# Refining a minibinder against a ribosomal-protein-alanine N-acetyltransferase

The starting design was a 66-residue helical minibinder, modelled against ribosomal-protein-alanine N-acetyltransferase from Candidatus Marsarchaeota.

Target sequence: MWVKSCNYVLSIEIRPANLTDIDDVIRLNRLTLPENYPPQFFYDVFMQYPKAFIVARSASMLVGYVMTRIEKTLTVIKWINRAHIISVAVHPAYRRQGIARKMMIEACKASYEFYKASEVYLEVRVTNEPAINLYKGLGFEIKEINRGYYSDGEDAYVMHSPLPLKVSD

Starting binder: MDISKFKTDEELAQFIIDLYEEEGRQGIEMFVAYLDYDERRRFMRVKRLYRREYGSEAYARMFLGR

A model of the two together, with the target as the first chain:
Amino acid sequence: MWVKSCNYVLSIEIRPANLTDIDDVIRLNRLTLPENYPPQFFYDVFMQYPKAFIVARSASMLVGYVMTRIEKTLTVIKWINRAHIISVAVHPAYRRQGIARKMMIEACKASYEFYKASEVYLEVRVTNEPAINLYKGLGFEIKEINRGYYSDGEDAYVMHSPLPLKVSD
Amino acid sequence: MDISKFKTDEELAQFIIDLYEEEGRQGIEMFVAYLDYDERRRFMRVKRLYRREYGSEAYARMFLGR
């Protein structure tokens, strides 16, 4: 028998985005983050790398997203693919429920499995300790600082992890 | 987006200045979002070099909002 209190827990669906999700993603970005990319940019990333663009929904409401692109680069003798997590957001009312962690795991899994990315990286404000701690818990490490990266002049840590993620012991 | 067409760091620096004059700091931020990993590293290095070559006050006005 399901415990009565558990019957009131909202289920969160985490899946790759569909085209019809993108306007809601843009609205959530505008609600939650200062980095407000043009709508065209969201559509461009989605159209190129849909499997690694992850959304979270509570019923019909979009409550989170992870926007990921794949960057192909030629090293000395081979091509490698790097996943770049450009933007992550969770609706304020749904934070501290592990949604961002679950979405990032799905985005990184898709980046590895579908797009053959061997590593993932992101930028994060040096003052965003909750996000930094989340990323460290996923196996990301701070590798460099981009000074004055954000439009208000704040520095970014650049954090990296090899793929696939090592999220369990 | 591809900044490899700028053969010298001075050419890239001039492009960055022109972009700033046209679109401001927010335009720089949006342009950087389209760069890949290696392009972004070069961009940020050239941006720092520009500060050293053209003085911190001009750099602060253009890239730090001062």

All structures and binding effects here were predicted from computer models, not measured.

The binder's second helix laid M30, A33 and Y34 across a patch formed by target Y37, P38 and F41. Its third helix set the binder's own Y37 against target strand residues R82, Y121 and H160, while binder M44 and K47 met the target loop around G148 and Y149. Each step was compared with the parent, the best design up to that point.

## Step 1: E29W and D36N

Together, E29W and D36N came out ahead in the prediction. Binder E29 had hydrogen-bonded to target S151 but sat near the similarly charged E35. Tryptophan instead packed against target E35, Y37, Y149 and S151, plausibly trading repulsion for buried surface. Binder N36 kept the aspartate's contact with target E71, and binder R40 lost its hydrogen bond to target Y121. Neither change was tested alone, and both entered the new parent.

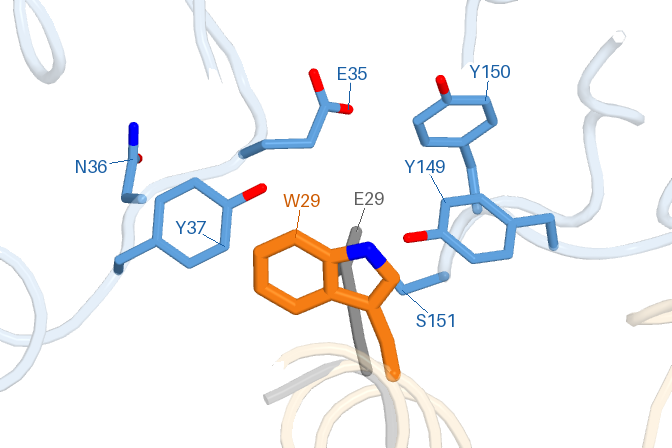
E29W, with the old side chain gray, the new one orange, and target residues including E35, Y37, Y149 and S151 blue. Only one of the repeated predictions is pictured each time, with dashes for its possible hydrogen bonds; a bond that most other predictions lack is treated as absent in the text.

## Step 2: A33N and L64Y

Predicted affinity stayed about level with A33N and L64Y. Binder N33 added target F41 to alanine's contacts, and binder Y64 reached beyond target R147 to G148 and G153, while binder M30 left target Y37. The added contacts brought no net advantage, so the parent stayed.

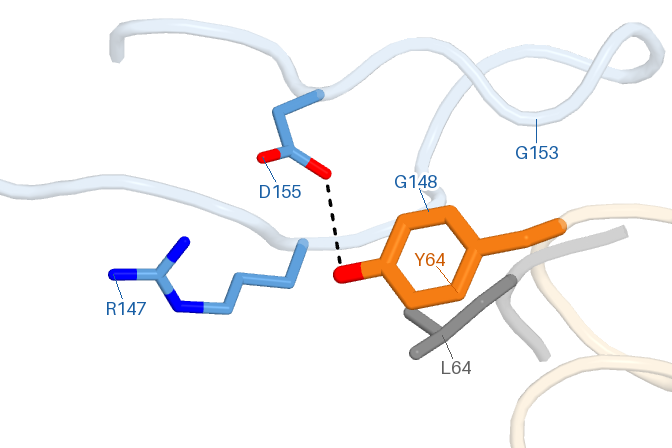
L64Y beside target R147, G148, G153 and D155.

## Step 3: S56D

S56D made little difference in the prediction. Neither serine nor aspartate at this fourth-helix position touched the target consistently, and the change was not kept.

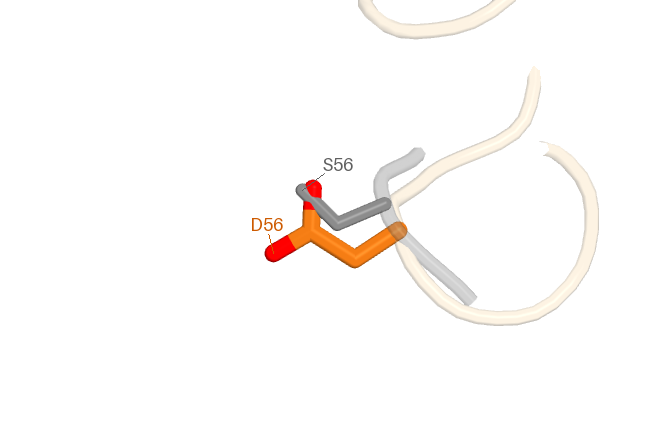
S56D, with no target residue near enough to draw.

## Step 4: I16V, A33M and L64F

I16V, A33M and L64F were predicted to boost binding greatly. Where binder A33 had rested on target Y37, methionine spanned Y37, P38 and F41, keeping the backbone hydrogen bond to target R69. Binder position 64 shifted from target R147 to G148 and G153, glycines whose exposed backbone can accommodate a flat ring. Binder position 16 stayed outside the interface.

Elsewhere, binder Y37 gained a hydrogen bond to target E144, while binder R25 and K47 lost theirs to the target loop. Better nonpolar packing was a likely explanation, though no single change could claim the gain. All three were carried forward.

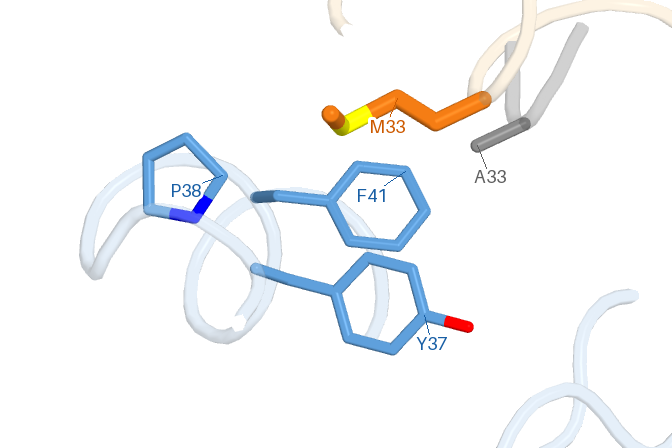
A33M against target Y37, P38 and F41.

## Step 5: W29Q and M33A

The pairing of W29Q and M33A was computed to be unfavorable. Binder Q29 gave up target E35 and Y37 and only grazed N36, while binder A33 fell short of target P38. The smaller side chains probably covered this patch less well, and the parent was retained.

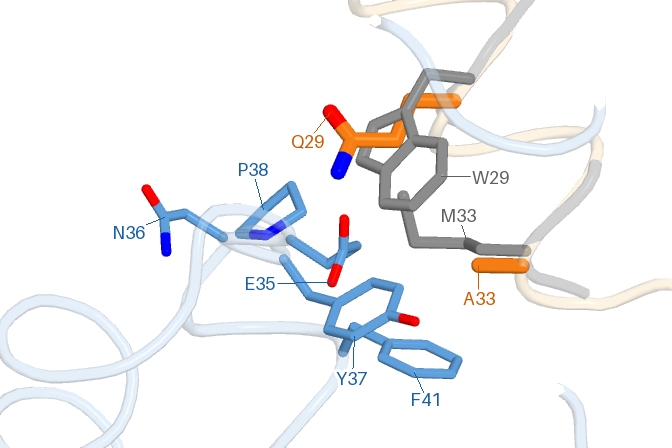
M33A and W29Q near target E35, N36, Y37, P38 and F41.

## Step 6: M30N, R41K and F64L

Predicted affinity decreased with M30N, R41K and F64L. Binder K41 preserved the salt bridge to target E144, but binder N30 scarcely reached target P38, and binder L64 merely brushed the target loop. Binder R66 also lost its hydrogen bond to target D152. Looser packing may have been responsible, and none of the changes was kept.

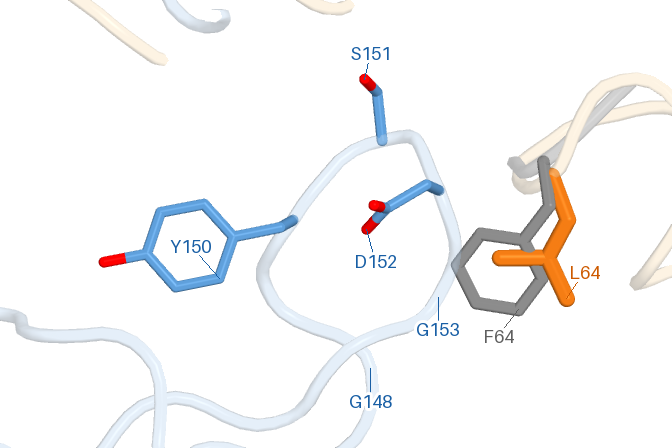
F64L beside target G148, S151, D152 and G153.

## Step 7: L35D, Y37L and F64Q

L35D, Y37L and F64Q came out far behind in the prediction and were dropped. In the parent, binder L35 had made a backbone hydrogen bond to target R69, binder Y37 had nestled among target R82, Y121 and H160, and binder F64 had covered the loop glycines. The variant could not be placed reliably, so its contacts were unknown, although losing both rings was a plausible cause.

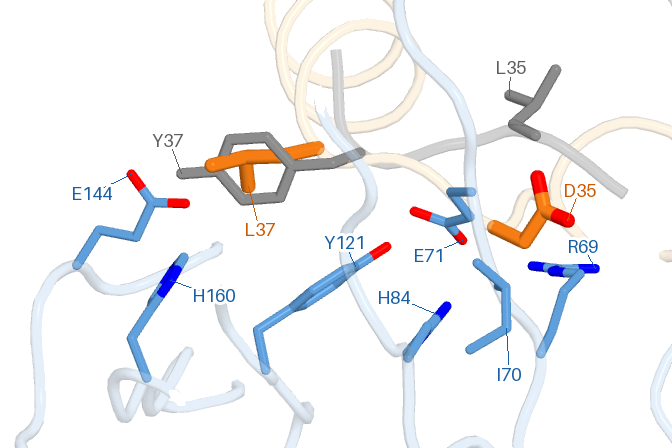
Y37L and L35D laid onto the parent's pose, near target R69, E71, Y121, E144 and H160.

## Step 8: E39Q

On its own, E39Q was expected to hurt binding badly. Neither residue at this third-helix position made lasting contact with the target, so the contacts did not explain the result. The parent kept E39.

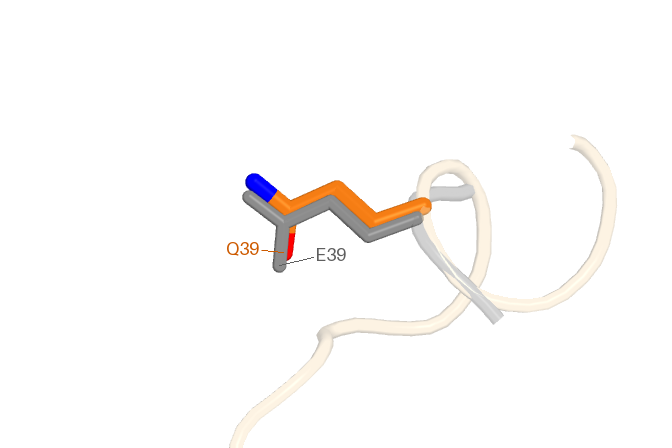
E39Q, with no target residue within drawing range.

## Step 9: R66S

R66S was predicted to diminish binding sharply. The binder's terminal arginine had hydrogen-bonded to the backbone of target D152, whereas serine found no stable partner. Arginine's long reach probably helped secure this end of the binder, and it stayed.

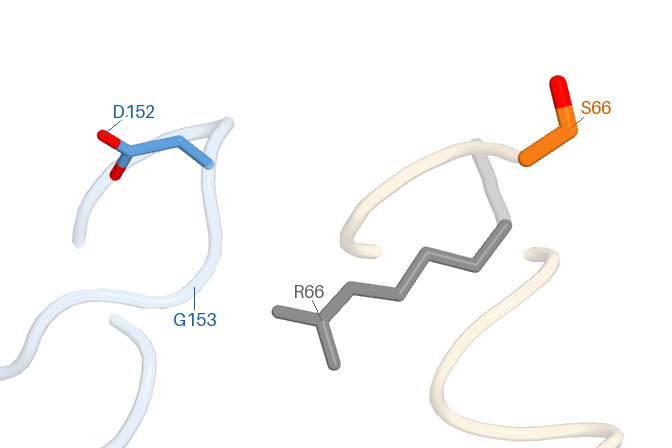
R66S near target D152 and G153.

## Step 10: D18R, W29Q and F64L

With D18R, W29Q and F64L, predicted affinity decreased steeply. Binder position 18 remained off the interface. Binder Q29 only skimmed target S151, leaving E35 and Y37, and binder L64 held target G153 but not G148. Binder R40 also stopped packing against target Y149. The discarded set suggested, without isolating either, that the aromatic rings mattered.

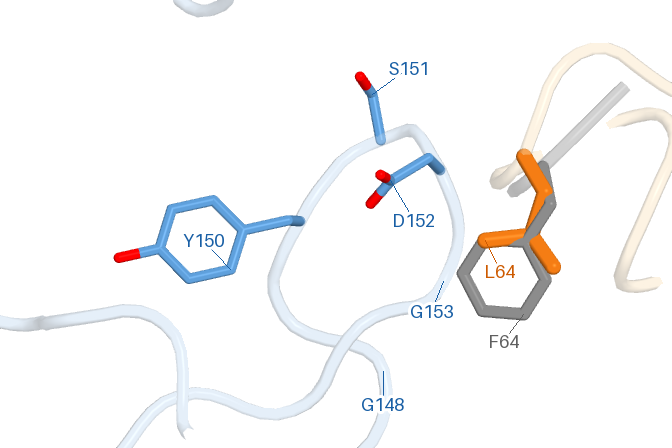
F64L near target G148, Y150 and G153.

## Step 11: D38W

D38W was computed to be strongly unfavorable. Binder D38 had formed a salt bridge with target R82; tryptophan instead leaned on target T73, and binder R66 lost its bond to target D152. Bulk apparently could not replace the charge pairing, so aspartate remained.

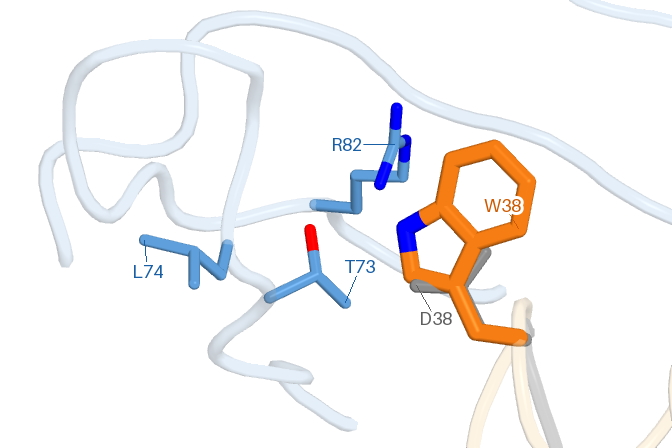
D38W beside target T73, L74 and R82.

## Step 12: R40Q

Predicted affinity increased with R40Q. Binder R40 had made a salt bridge to target E123 and a hydrogen bond to target Y149, but lay close to the target's positive R69. Glutamine surrendered those bonds while still resting on Y149, and binder F64 gained contact with target S151. Relief of repulsion may have outweighed the lost bonds. This variant became the parent.

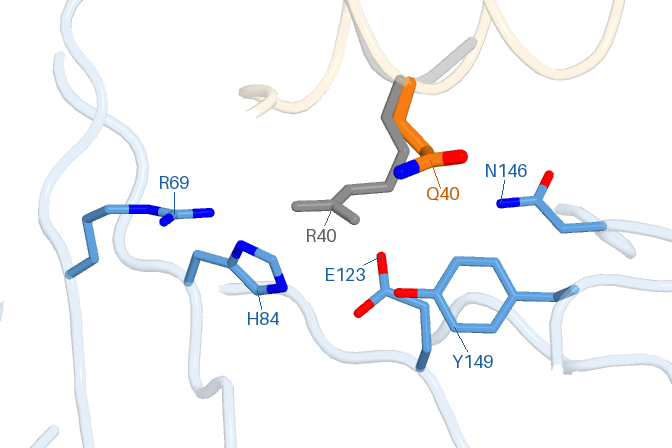
R40Q among target R69, E123, N146 and Y149.

## Step 13: E21R, F31M and M62V

The combination of E21R, F31M and M62V fell far behind in the prediction and was set aside. None of these positions steadily touched the target before or after. Yet binder M33 lost its contacts with target F41 and R69, and binder Y34 its hydrogen bond to target D44, while binder R25 and W29 gained contacts with the target loop. Changes within the binder may have shifted its second helix.

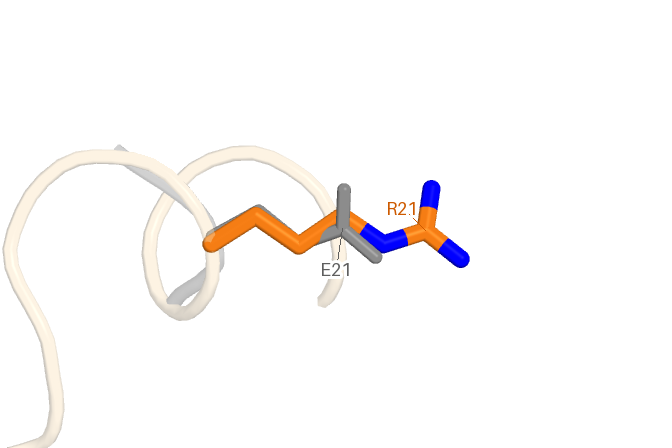
E21R, with the old binder laid onto the new pose and no target residue close enough to show.

## Step 14: L35F and R48A

L35F and R48A were expected to hurt binding substantially. Binder F35 kept the backbone hydrogen bond to target R69, and binder position 48 had no regular target partner in either form. As in step 13, binder M33 lost target F41 and R69, and binder Y34 lost its bond to target D44, suggesting an indirect effect. Neither change was adopted.

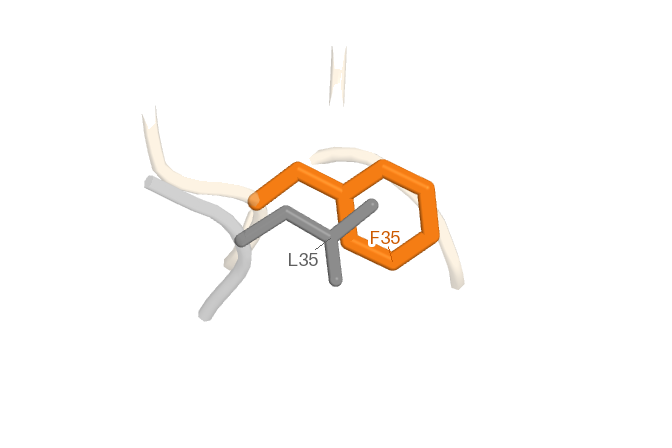
L35F, with no target residue close enough to draw.

## Step 15: Y34N and Y37E

Y34N with Y37E was predicted to diminish binding greatly, and no trustworthy pose emerged. Binder Y34 had engaged target F41 and D44, while binder Y37 had lain against target R82, Y121, E144 and H160. The changes removed both rings and may have put a negative charge beside E144. Both tyrosines were retained.

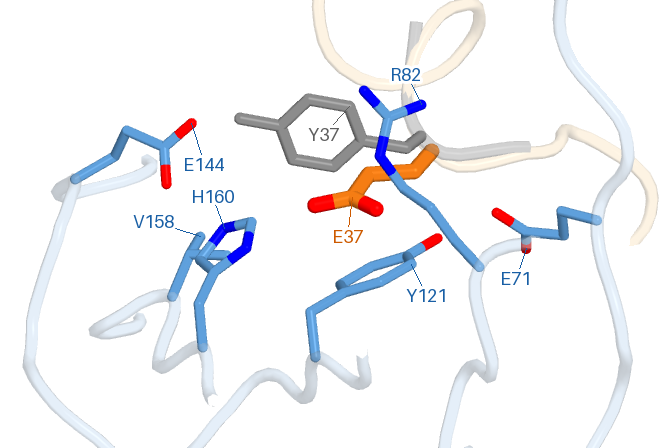
Y37E laid onto the parent's pose, among target R82, Y121, E144 and H160.

## Step 16: L35I, D38A and R66T

The prediction put L35I, D38A and R66T far behind the parent, which stayed in place. The variant's position on the target was uncertain. Alanine could not reproduce binder D38's bonds to target T73 and R82, and threonine probably lacked the reach to target D152. Isoleucine could in principle have kept the backbone bond to target R69.

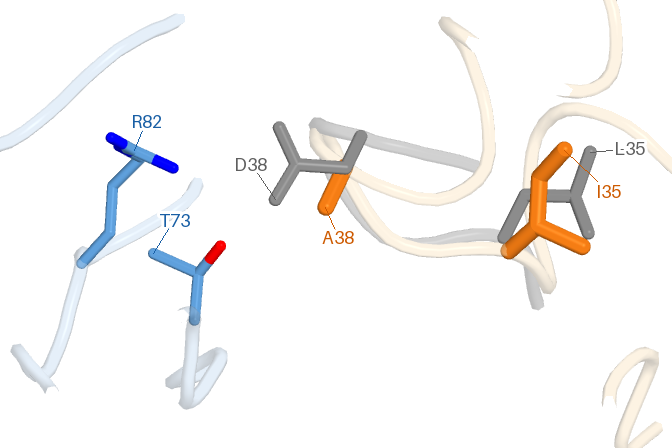
L35I and D38A with target T73 and R82.

## Step 17: Y37K, Q40W and F64T

Y37K, Q40W and F64T were computed to be highly unfavorable and were not kept. They removed the binder's rings from the target's strands and glycine-bearing loop, and added bulk where binder Q40 had met target Y149. Without a dependable pose, the new contacts could not be read.

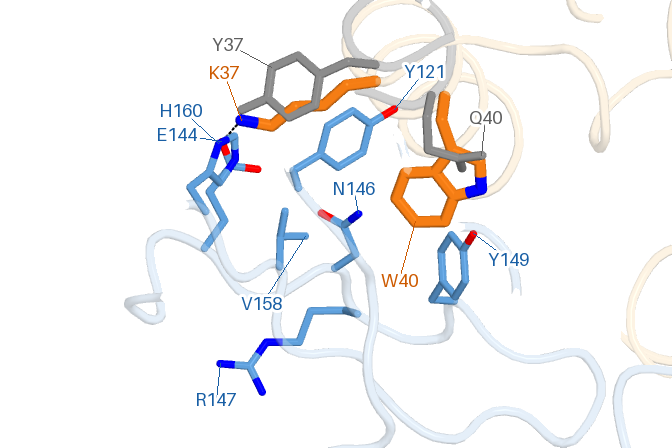
Y37K and Q40W near target Y121, E144, Y149 and H160.

## Step 18: F64Q

F64Q alone caused a large decrease in predicted affinity. Phenylalanine had covered target G148, S151 and G153, whereas glutamine held only G153. Farther away, binder M33 and Y34 lost hydrogen bonds to target R69 and D44, and new bonds from binder R25 and Q40 evidently did not compensate. This isolated change supported the value of a broad nonpolar face here, and F64 stayed.

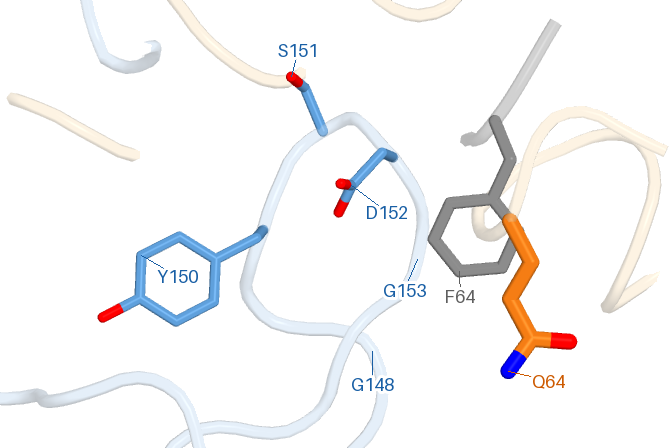
F64Q against target G148, S151 and G153.

## Step 19: M30L, Y34E and F64N

M30L, Y34E and F64N were expected to hurt binding severely, and the complex could not be modelled with confidence. The original residues had covered target P38, F41 and the loop glycines, respectively. Glutamate might also have repelled target D44, to which binder Y34 had hydrogen-bonded. The parent was unchanged.

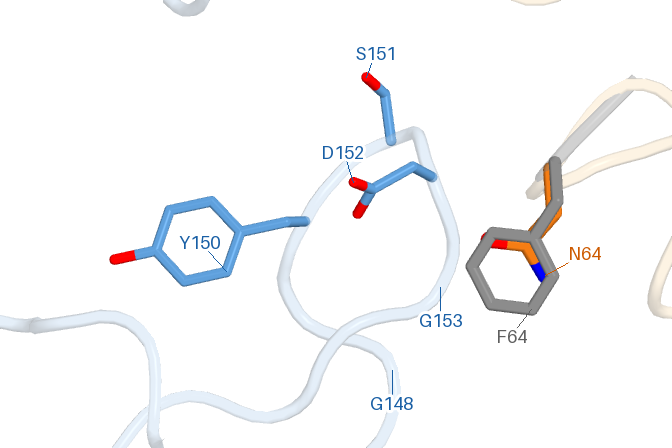
F64N laid onto the parent's pose, beside target G148, S151 and G153.

## The resulting design and what the target favored

The best design came from step 12. It carried I16V, E29W, A33M, D36N, R40Q and L64F, had a confidently modelled interface, and came out far ahead of the start in the prediction.

Final binder: MDISKFKTDEELAQFVIDLYEEEGRQGIWMFVMYLNYDEQRRFMRVKRLYRREYGSEAYARMFFGR

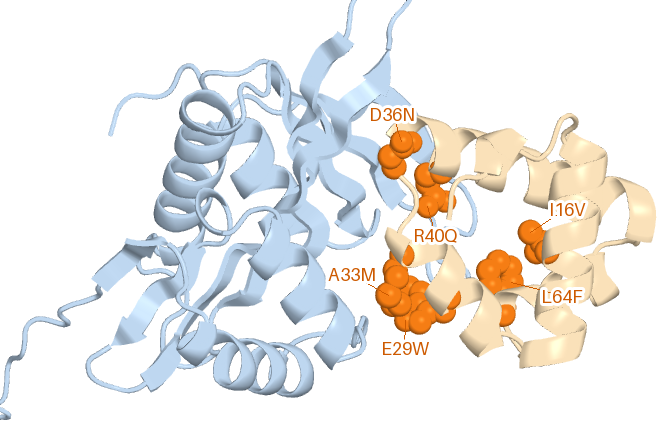
The final complex, with the target pale blue, the binder pale orange, and side chains that differ from the start as orange spheres.

The predictions favored large nonpolar or aromatic side chains over target Y37, P38 and F41, supplied by binder W29, M30, M33 and Y34. Against the target's strands, they favored binder Y37, which combined packing with a hydrogen bond to target E144, and an acidic binder D38 facing target R82. Along the target loop, they preferred neutral glutamine to arginine at binder position 40, a phenyl ring at 64 and a long hydrogen-bond donor at 66. Single changes supported the preferences at 38, 40, 64 and 66; the others rested on combined changes.

The predictions argued against replacing the interface rings with smaller or polar residues, or placing like charges near target E35 and R69. They also favored caution away from the interface, where even the conservative binder change E39Q carried a large computed cost.